An arginine and a glutamate sat side by side in a loop at this site, flanked by an isoleucine and a leucine, so a binder had to accommodate opposite charges, hydrophobic side chains and polar backbone within one small patch. The target was an archaeal thioredoxin-like fold domain-containing protein, and the binder was an antibody Fv. All structures and effects on binding described here came from computation, not experiment.

Target sequence: MPPTEIKLVKELGYERIECTCGMAVLSKDPTPEITATVKKIAVEEGAKFSIIDTSVHPEVIKKYNIRELPAVIIGKNTYSIDENILRSAIRKEKA

Starting Fv: VH: EVQLVESGGGLVQPGGSLRLSCAASGYTIRYYSTHWVRQAPGKGLEWVARVRAFASSTSYNQKFKGRFTLSVDNSKNTAYLQMNSLRAEDTAVYYCARSPGRWWGQGTLVTVSS VL: DIQMTQSPSSLSASVGDRVTITCRSSQSLLGNDGTYRLHWYQQKPGKAPKLLIYTASRLQSGVPSRFSGSGSGTDFTLTISSLQPEDFATYFCSQDYDDPYTFGQGTKVEIK

Folding the sequences together gives this model.
Amino acid sequence: MPPTEIKLVKELGYERIECTCGMAVLSKDPTPEITATVKKIAVEEGAKFSIIDTSVHPEVIKKYNIRELPAVIIGKNTYSIDENILRSAIRKEKA
Amino acid sequence: EVQLVESGGGLVQPGGSLRLSCAASGYTIRYYSTHWVRQAPGKGLEWVARVRAFASSTSYNQKFKGRFTLSVDNSKNTAYLQMNSLRAEDTAVYYCARSPGRWWGQGTLVTVSS
Amino acid sequence: DIQMTQSPSSLSASVGDRVTITCRSSQSLLGNDGTYRLHWYQQKPGKAPKLLIYTASRLQSGVPSRFSGSGSGTDFTLTISSLQPEDFATYFCSQDYDDPYTFGQGTKVEIK
């Protein structure tokens, strides 16, 4: 069976920096503490973690009826950032 | 600290227009749903509209379709409710609220009277 | 539109009484995540509504434990186990399952 996946959906910011290559645009996580919290839950529950940047994939918002950012997708369902809810949802998806 | 402050209410004649503001602080308004809810004197709560700036999405109570327009200025962290063709029955306190509905402003009174 | 019907419209009670308020929706409020999109608010005169219970049964942070919510499908109940002086207010249920969002007509809880 494929591993259970937890996807953190958020809008990443960006910074313009100057380097020897000229001008570069770098993604910046505006909420790194939320990212760390969700990643920790994924590791502890044995789920694969990934981030979906709505700046790159805006179609996800409509597909999953996302009501606020950031949000978490597990299976076909969308969840707000709540540790007990997320752990319960991962365990249910694994079963 | 999350705060929402409504402004722009006042007395207006029937057929007039008014723009309400909902200034948000303590969070980025773009990433949350912002609602307008109104309450006529001595009456219950009535949902008016919702905007989700991150989704370029608005939804209106059909009762107000064509008269009210909701928008967000991300640089000012503020939502706006443009109300046109106002009627006496639009007299109410107008609240803005953030989903999930824990945070409400204190409201701004709109009085539509001759 | 989803109709929200509260009962009773008003009640009189004494401090220490157990109070129950019901809310019925015209259709199921069960969301895709397995929670009910039903919320309870308290409102005092001249003040904005205050969230008490979200998703039918979860107590909002800072709300006293004498408040509880229950129910499923279309029938929901707010319970105050031992009424306190600060609980005399109007209570509303609401749904955010589908647009337009709608509220119950309110239940005024008055001192006896």
């Amino acid at each position: 069976m494929p591993p259970t996946e937890i996807k953190l959906v958020k809008e990443l910011g960006y910074e313009r920096i100057e380097c020897t290559c000229g001008m570069a645009v770098l993604s910046k996580d505006p909420t790194p503490e939320i990212t760390a919290t969700v990643k920790k839950i994924a590791v502890e529950e044995g789920a694969k973690f990934s981030i979906i940047d709505t700046s790159v994939h805006p179609e996800v918002i409509k597909k999953y009826n996302i009501r606020e950012l950031p949000a978490v997708i597990i299976g076909k369902n969308t969840y707000s950032i709540d540790e007990n809810i997320l752990r319960s949802a991962i365990r249910k998806e694994k079963a | 600290e999350v705060q929402l402050v409504e402004s722009g209410g006042g007395l207006v004649q029937p057929g007039g227009s008014l723009r309400l503001s909902c200034a948000a602080s303590g969070y980025t308004i773009r990433y949350y749903s912002t609602h307008w809810v109104r309450q006529a004197p001595g009456k219950g709560l009535e949902w008016v509209a919702r905007v989700r700036a991150f989704a370029s999405s608005t939804s209106y109570n059909q009762k107000f379709k064509g008269r009210f327009t909701l928008s967000v200025d991300n640089s000012k962290n503020t939502a706006y409710l443009q109300m046109n063709s106002l009627r006496a029955e639009d007299t109410a306190v107008y609240y803005c609220a953030r989903s999930p509905g824990r945070w409400w402003g204190q409201g701004t009174l709109v009085t539509v009277s001759s | 539109d989803i109709q929200m019907t509260q009962s009773p419209s008003s009640l009189s009670a004494s401090v220490g009484d157990r109070v129950t308020i019901t809310c019925r929706s015209s259709q199921s409020l069960l969301g895709n995540d397995g929670t009910y999109r039903l919320h309870w608010y308290q409102q005092k005169p001249g003040k904005a509504p205050k969230l008490l219970i979200y998703t039918a049964s979860r107590l909002q942070s800072g709300v006293p434990s004498r408040f509880s919510g229950s129910g499923s499908g279309t029938d929901f109940t707010l319970t105050i186990s031992s009424l306190q002086p600060e609980d005399f207010a109007t209570y509303f249920c609401s749904q955010d399952y589908d647009d337009p969002y709608t509220f119950g007509q309110g239940t005024k809880v008055e001192i006896k």

Numbering runs sequentially along each chain and follows no antibody scheme. Binder residues are marked heavy-chain or light-chain.

In the starting model, heavy-chain Phe54 in CDR-H2 lay against target Ile61 and the loop from Ile66 to Leu69. CDR-H1 met the same loop and target Glu11, while light-chain Asp96 in CDR-L3 formed a salt bridge with target Arg67. A script chose the substitutions, and each round was built on and compared with the current lead, initially this design.

In round 1, heavy-chain p.Ser56Asn + light-chain p.Tyr101Trp greatly improved predicted target engagement. Heavy-chain position 56 in CDR-H2 had no stable contact before or after, and the tryptophan in CDR-L3 gave up the tyrosine's marginal contact with target Arg67. Elsewhere, light-chain Asn32 came to rest against target Asn77. The effect may have been indirect, through loop positioning, but the contacts did not explain its size. Both substitutions were carried forward.

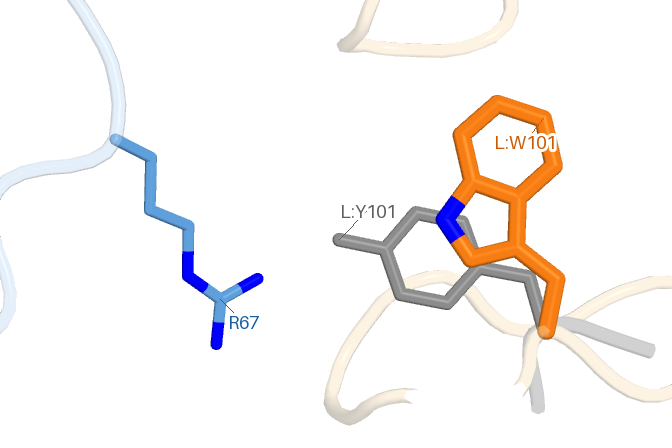
Light-chain p.Tyr101Trp near target Arg67, with the old side chain in gray, the new one in orange and the target in blue. In every panel, a dashed line is a polar contact in that particular model; only those that persist from model to model count as bonds in the text.

Round 2, heavy-chain p.Arg30Met + light-chain p.Asp96Glu, was computed to be strongly destabilizing for binding. In the current lead, heavy-chain Arg30 in CDR-H1 formed a salt bridge with target Glu11, and the backbone of light-chain Asp96 hydrogen-bonded to target Arg67. The variant could not be placed reliably on the target. Methionine cannot form that salt bridge, a plausible cause, although the longer acid in CDR-L3 may also have fitted poorly.

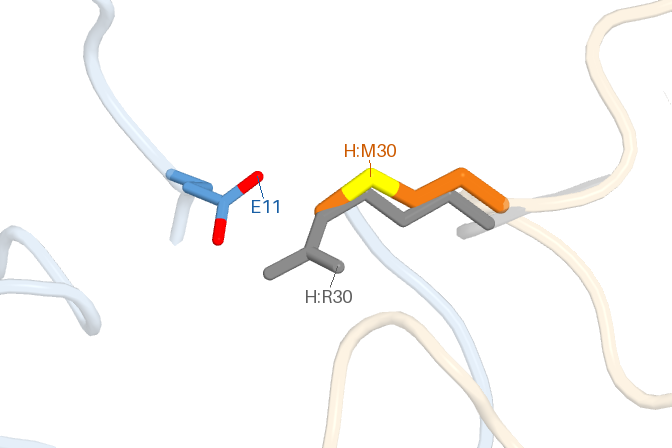
Heavy-chain p.Arg30Met beside target Glu11, with the variant laid onto the earlier pose.

The round 3 mutant, heavy-chain p.Arg30Lys + p.Ser33Tyr, was expected to bind far less avidly than the current lead. No dependable binding mode emerged. Lysine kept the charge facing target Glu11, though with less reach than arginine. Heavy-chain Ser33 in CDR-H1 had hydrogen-bonded to the backbone of target Arg67, and a tyrosine may have been too bulky for so close an approach.

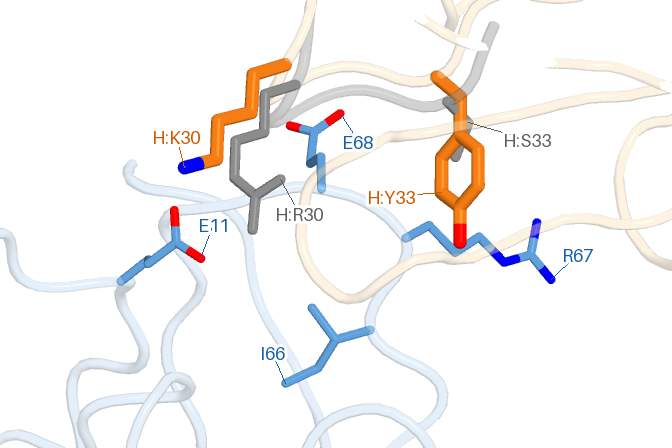
Heavy-chain p.Arg30Lys + p.Ser33Tyr overlaid on the earlier pose, with target Glu11, Ile66, Arg67 and Glu68.

In round 4, heavy-chain p.Tyr31His + light-chain p.Arg37Lys behaved in the model as a binder roughly equivalent to the current lead, and was not adopted. The histidine in CDR-H1 preserved the tyrosine's hydrogen bond to target Glu11, along with its packing and backbone pairing with Leu69, but no longer packed against Glu11. Light-chain Arg37 in CDR-L1 had sat near the like charge of target Arg67, whereas lysine made no lasting contact. A smaller polar ring therefore seemed adequate, unless a loss and a gain had cancelled.

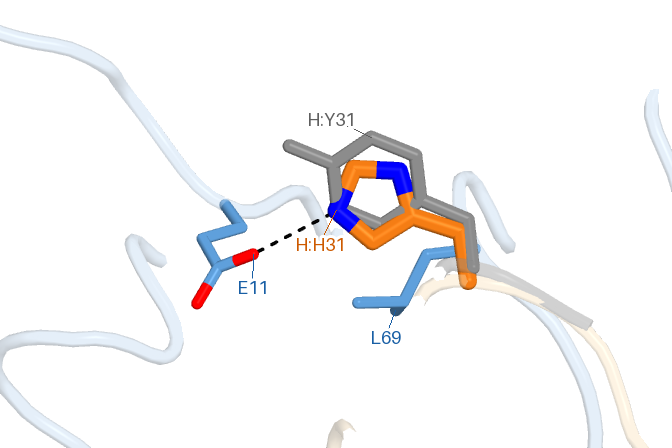
Heavy-chain p.Tyr31His with target Glu11 and Leu69.

The round 5 change, heavy-chain p.Phe54Trp + p.Ala55Met, seemed to hurt predicted binding badly. Heavy-chain Phe54 had fitted against target Ile61, Ile66, Arg67, Glu68 and Leu69, with heavy-chain Ala55 just grazing Ile61. Enlarging both neighbours left the binder's position uncertain, perhaps because this part of the site had no room for the added volume.

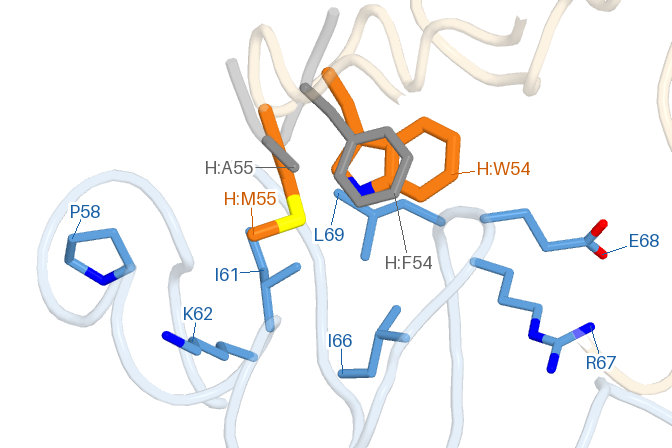
Heavy-chain p.Phe54Trp + p.Ala55Met superimposed on the earlier pose, with target residues including Ile61 and Ile66 to Leu69.

In round 6, heavy-chain p.Arg52Gln + p.Phe54Gln sharply reduced modelled engagement. Heavy-chain Arg52 in CDR-H2 had packed against target Arg67 despite their shared charge. Glutamine removed that repulsion, but the second substitution put a polar amide in place of the ring that covered target Ile61 and Leu69. No convincing complex resulted, and the lost hydrophobic packing was a likely contributor.

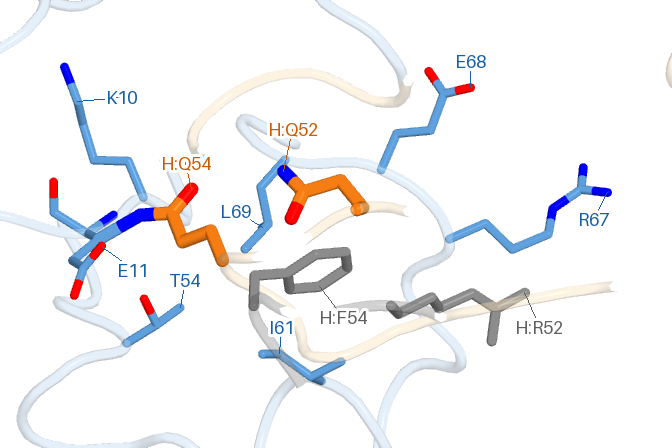
Heavy-chain p.Arg52Gln + p.Phe54Gln with target residues including Ile61, Arg67, Glu68 and Leu69.

Round 7, heavy-chain p.Ser33Asn + p.Phe54Arg, was predicted to be severely destabilizing for binding. The model did not settle on an arrangement. Asparagine can form hydrogen bonds, but may not have matched the short reach of serine to the target Arg67 backbone. The arginine brought a positive charge to a largely hydrophobic patch next to that same residue. Either could have been responsible.

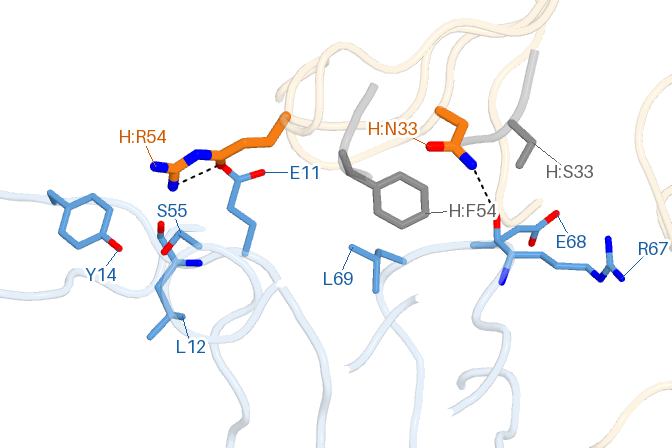
Heavy-chain p.Ser33Asn + p.Phe54Arg with target residues including Glu11, Arg67, Glu68 and Leu69.

The round 8 mutant, heavy-chain p.Tyr31Arg, was computed to bind much less avidly than the current lead. Arginine might in principle have paired with target Glu11, yet the tyrosine's contacts with Glu11 and Leu69 gave way to no trustworthy placement. Since histidine had been tolerated, this position appeared to suit a flat, polar ring better than a long, flexible cation.

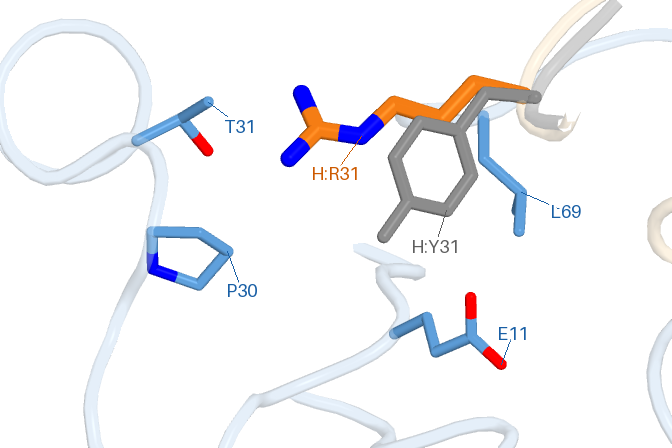
Heavy-chain p.Tyr31Arg with target Glu11, Pro30, Thr31 and Leu69.

In round 9, heavy-chain p.Arg30Leu + light-chain p.Tyr97Ile behaved as a badly compromised binder in the prediction, with no well-defined complex. Leucine could not maintain the salt bridge to target Glu11. Light-chain Tyr97 in CDR-L3 had hydrogen-bonded to target Arg67 through its backbone, which isoleucine could in principle also do. That made the lost charge the more obvious suspect, although a branched side chain might have distorted the loop.

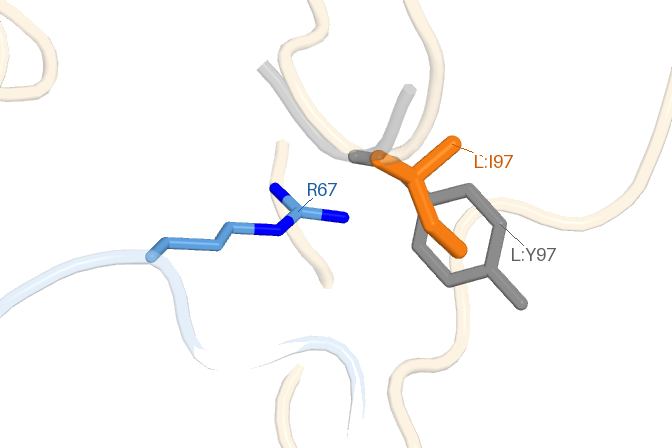
Light-chain p.Tyr97Ile near target Arg67, with the variant placed on the earlier pose.

The round 10 change, light-chain p.Tyr97Gly, seemed to do essentially nothing to predicted binding, and the current lead stayed. Glycine made the same backbone hydrogen bond to target Arg67 as tyrosine had. The ring thus appeared dispensable, with the main chain providing the contact.

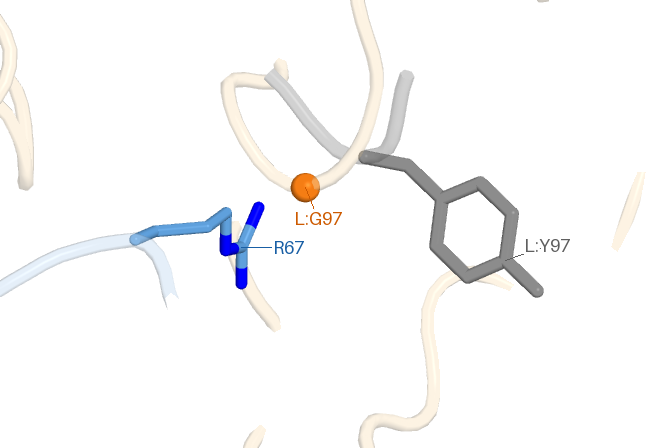
Light-chain p.Tyr97Gly with target Arg67.

In round 11, heavy-chain p.Ala55Pro + light-chain p.Arg58Thr greatly reduced computed engagement and left the binding mode unresolved. Heavy-chain Ala55 had only brushed target Ile61. Light-chain Arg58 in CDR-L2, salt-bridged to target Asp82 in the starting design, had no persistent contact in the current lead. Direct contacts therefore explained little, though proline may have bent the backbone next to heavy-chain Phe54.

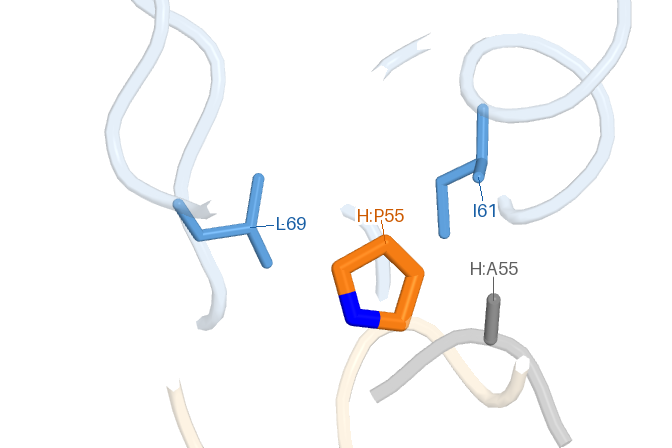
Heavy-chain p.Ala55Pro laid onto the earlier pose, with target Ile61 and Leu69.

Round 12, heavy-chain p.Phe54Tyr + light-chain p.Arg37Glu, was modelled as destabilizing for binding. The tyrosine kept most of the ring's packing and added hydrogen bonds to the backbone of target Ile66, Arg67 and Glu68, but stopped packing on Ile66. The glutamate removed a like charge near target Arg67, yet hardly reached it. Heavy-chain Arg52 also lost its packing on Arg67, and light-chain Asn32 its packing on target Asn77. The new polar contacts apparently did not repay these losses.

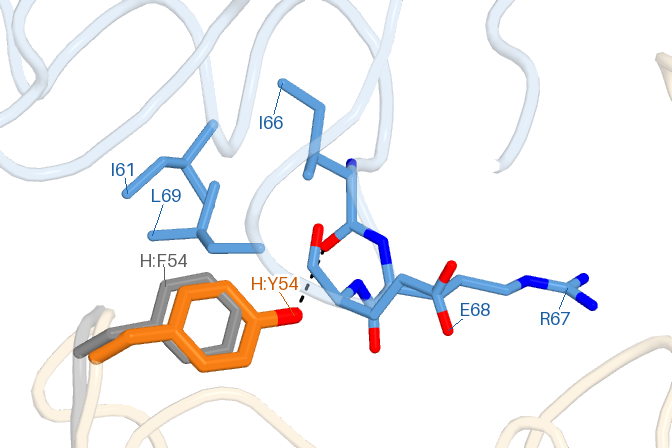
Heavy-chain p.Phe54Tyr with target Ile61 and Ile66 to Leu69.

The round 13 mutant, heavy-chain p.Phe54Thr, was expected to bind far less avidly than the current lead. This substitution alone was enough to leave the Fv without a reliable position. A small, branched, partly polar side chain presumably could not span the surface from target Ile61 to Leu69 as the phenyl ring had.

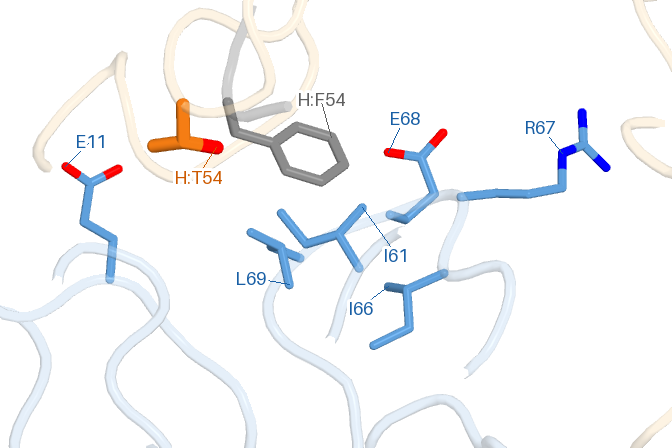
Heavy-chain p.Phe54Thr with target Glu11, Ile61 and Ile66 to Leu69.

In round 14, light-chain p.Gly31Tyr + p.Tyr97Asp behaved as an improved binder in the model and became the current lead. Light-chain Gly31 in CDR-L1 had made no steady contact, whereas the tyrosine packed against target Arg67, a pairing that suits an aromatic ring and a guanidinium group. The aspartate kept the backbone hydrogen bond to Arg67 and may have added electrostatic attraction, though no salt bridge appeared. Neither substitution was tested alone, so the credit could not be divided.

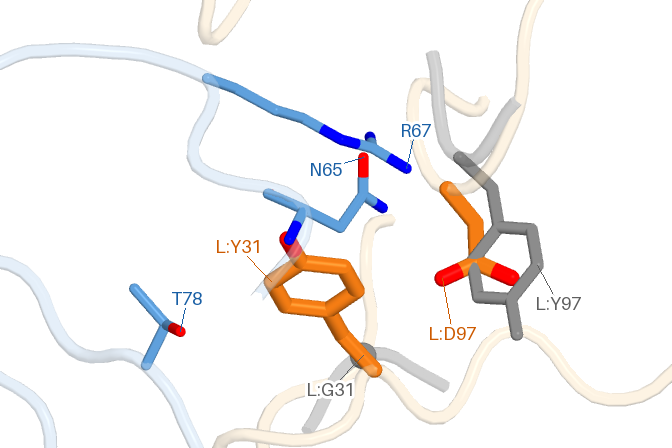
Light-chain p.Gly31Tyr + p.Tyr97Asp with target Asn65, Arg67 and Thr78.

The round 15 change, heavy-chain p.Phe54Leu, seemed to hurt computed binding severely. Leucine retained hydrophobic character, but no credible complex was obtained. Packing against target Ile61 and the adjoining loop apparently required the breadth and flatness of the ring as well.

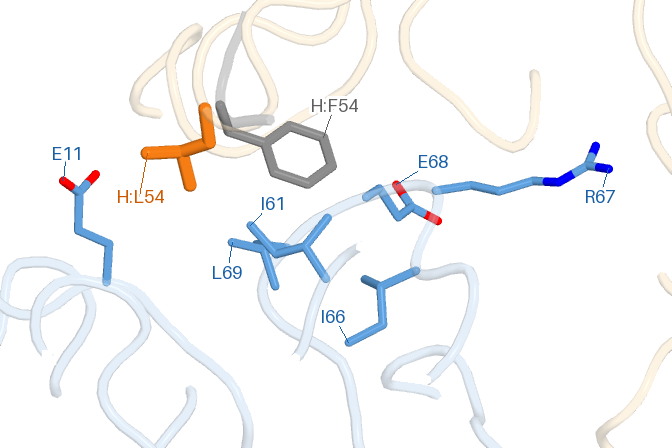
Heavy-chain p.Phe54Leu with target Glu11, Ile61 and Ile66 to Leu69.

In round 16, heavy-chain p.Ser33Tyr + light-chain p.Asp98Trp steeply reduced predicted engagement, and the variant could not be positioned with confidence. Large rings replaced both the serine bonded to the target Arg67 backbone and a CDR-L3 aspartate at the fringe of that arginine. Crowding was a plausible reason, consistent with round 3, but the lost negative charge may also have mattered.

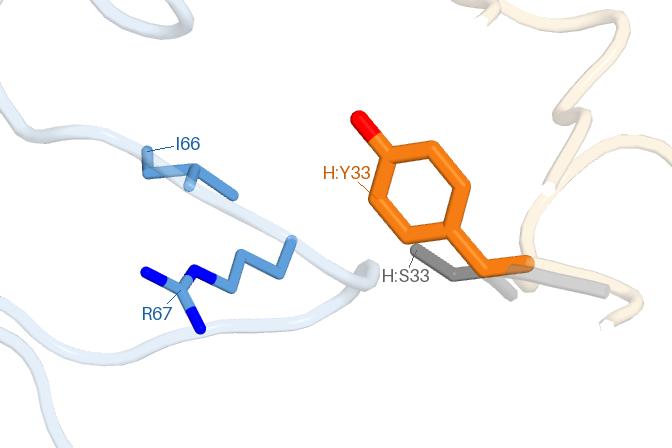
Heavy-chain p.Ser33Tyr overlaid on the earlier pose, with target Ile66 and Arg67.

Round 17, heavy-chain p.Tyr32Lys, was computed to be stabilizing for binding and became the current lead. The tyrosine in CDR-H1 had simply rested against target Glu68. Lysine kept that packing, formed a salt bridge with Glu68 and hydrogen-bonded to the backbone of target Leu69. The gain belonged to this one substitution, probably because it gave the acid a charged partner without sacrificing the existing contact.

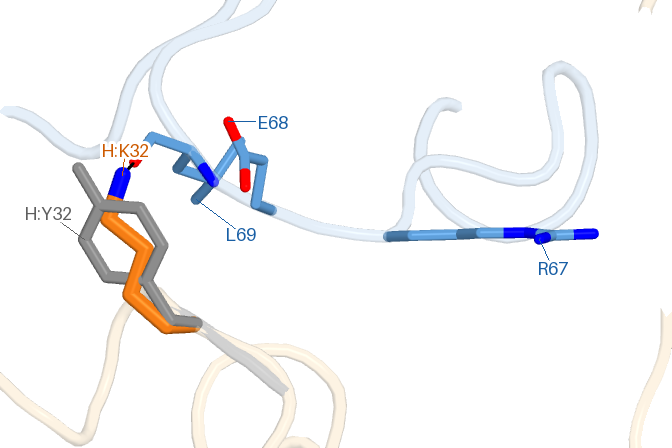
Heavy-chain p.Tyr32Lys with target Arg67, Glu68 and Leu69.

The round 18 mutant, heavy-chain p.Phe54Tyr, was predicted to bind less avidly than the current lead. As in round 12, it gained hydrogen bonds to the backbone of target Ile66, Arg67 and Glu68 and lost packing on Ile66. Light-chain Tyr31 also regained packing on target Arg67, which had lapsed in the current lead. With no second substitution involved, the hydroxyl itself appeared unfavorable, perhaps because it displaced the ring or was costly to strip of water.

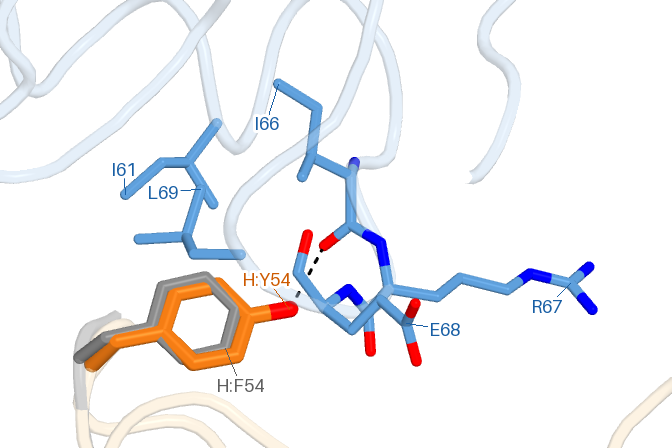
Heavy-chain p.Phe54Tyr beside target Ile61, Ile66, Arg67, Glu68 and Leu69.

The best design overall was the round 17 lead, carrying heavy-chain p.Tyr32Lys + p.Ser56Asn and light-chain p.Gly31Tyr + p.Tyr97Asp + p.Tyr101Trp. It was predicted to bind far better than the starting Fv, although its modelled interface was only moderately certain.

Final Fv: VH: EVQLVESGGGLVQPGGSLRLSCAASGYTIRYKSTHWVRQAPGKGLEWVARVRAFANSTSYNQKFKGRFTLSVDNSKNTAYLQMNSLRAEDTAVYYCARSPGRWWGQGTLVTVSS VL: DIQMTQSPSSLSASVGDRVTITCRSSQSLLYNDGTYRLHWYQQKPGKAPKLLIYTASRLQSGVPSRFSGSGSGTDFTLTISSLQPEDFATYFCSQDDDDPWTFGQGTKVEIK

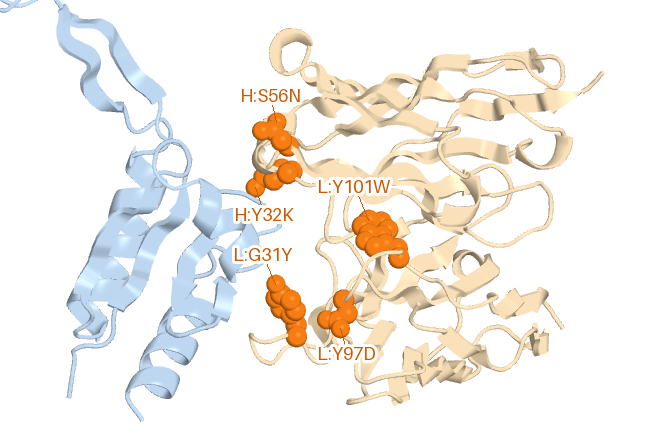
The whole final complex, with the target in pale blue, the binder in pale orange and side chains that differ from the start as orange spheres.

Overall, the predictions favored a binder built around the target loop from Ile66 to Leu69. Heavy-chain position 54 called for phenylalanine against that loop and Ile61, since every replacement tried fared worse. Target Glu68 was better served by lysine than tyrosine at heavy-chain position 32, and a polar ring at heavy-chain position 31 suited target Glu11 and Leu69. Arginine at heavy-chain position 30, facing Glu11, and small residues at heavy-chain positions 33 and 55 also looked worth keeping, although these were only changed in pairs.

Target Arg67 received backbone hydrogen bonds from light-chain positions 96 and 97, both aspartate in the best design, while CDR-L1 extended the interface to target Asn77 and Tyr79. The predictions argued against extra bulk close to the target loop, proline beside the central phenylalanine, a long cation at heavy-chain position 31, and trading that phenylalanine's snug packing for additional hydrogen bonds.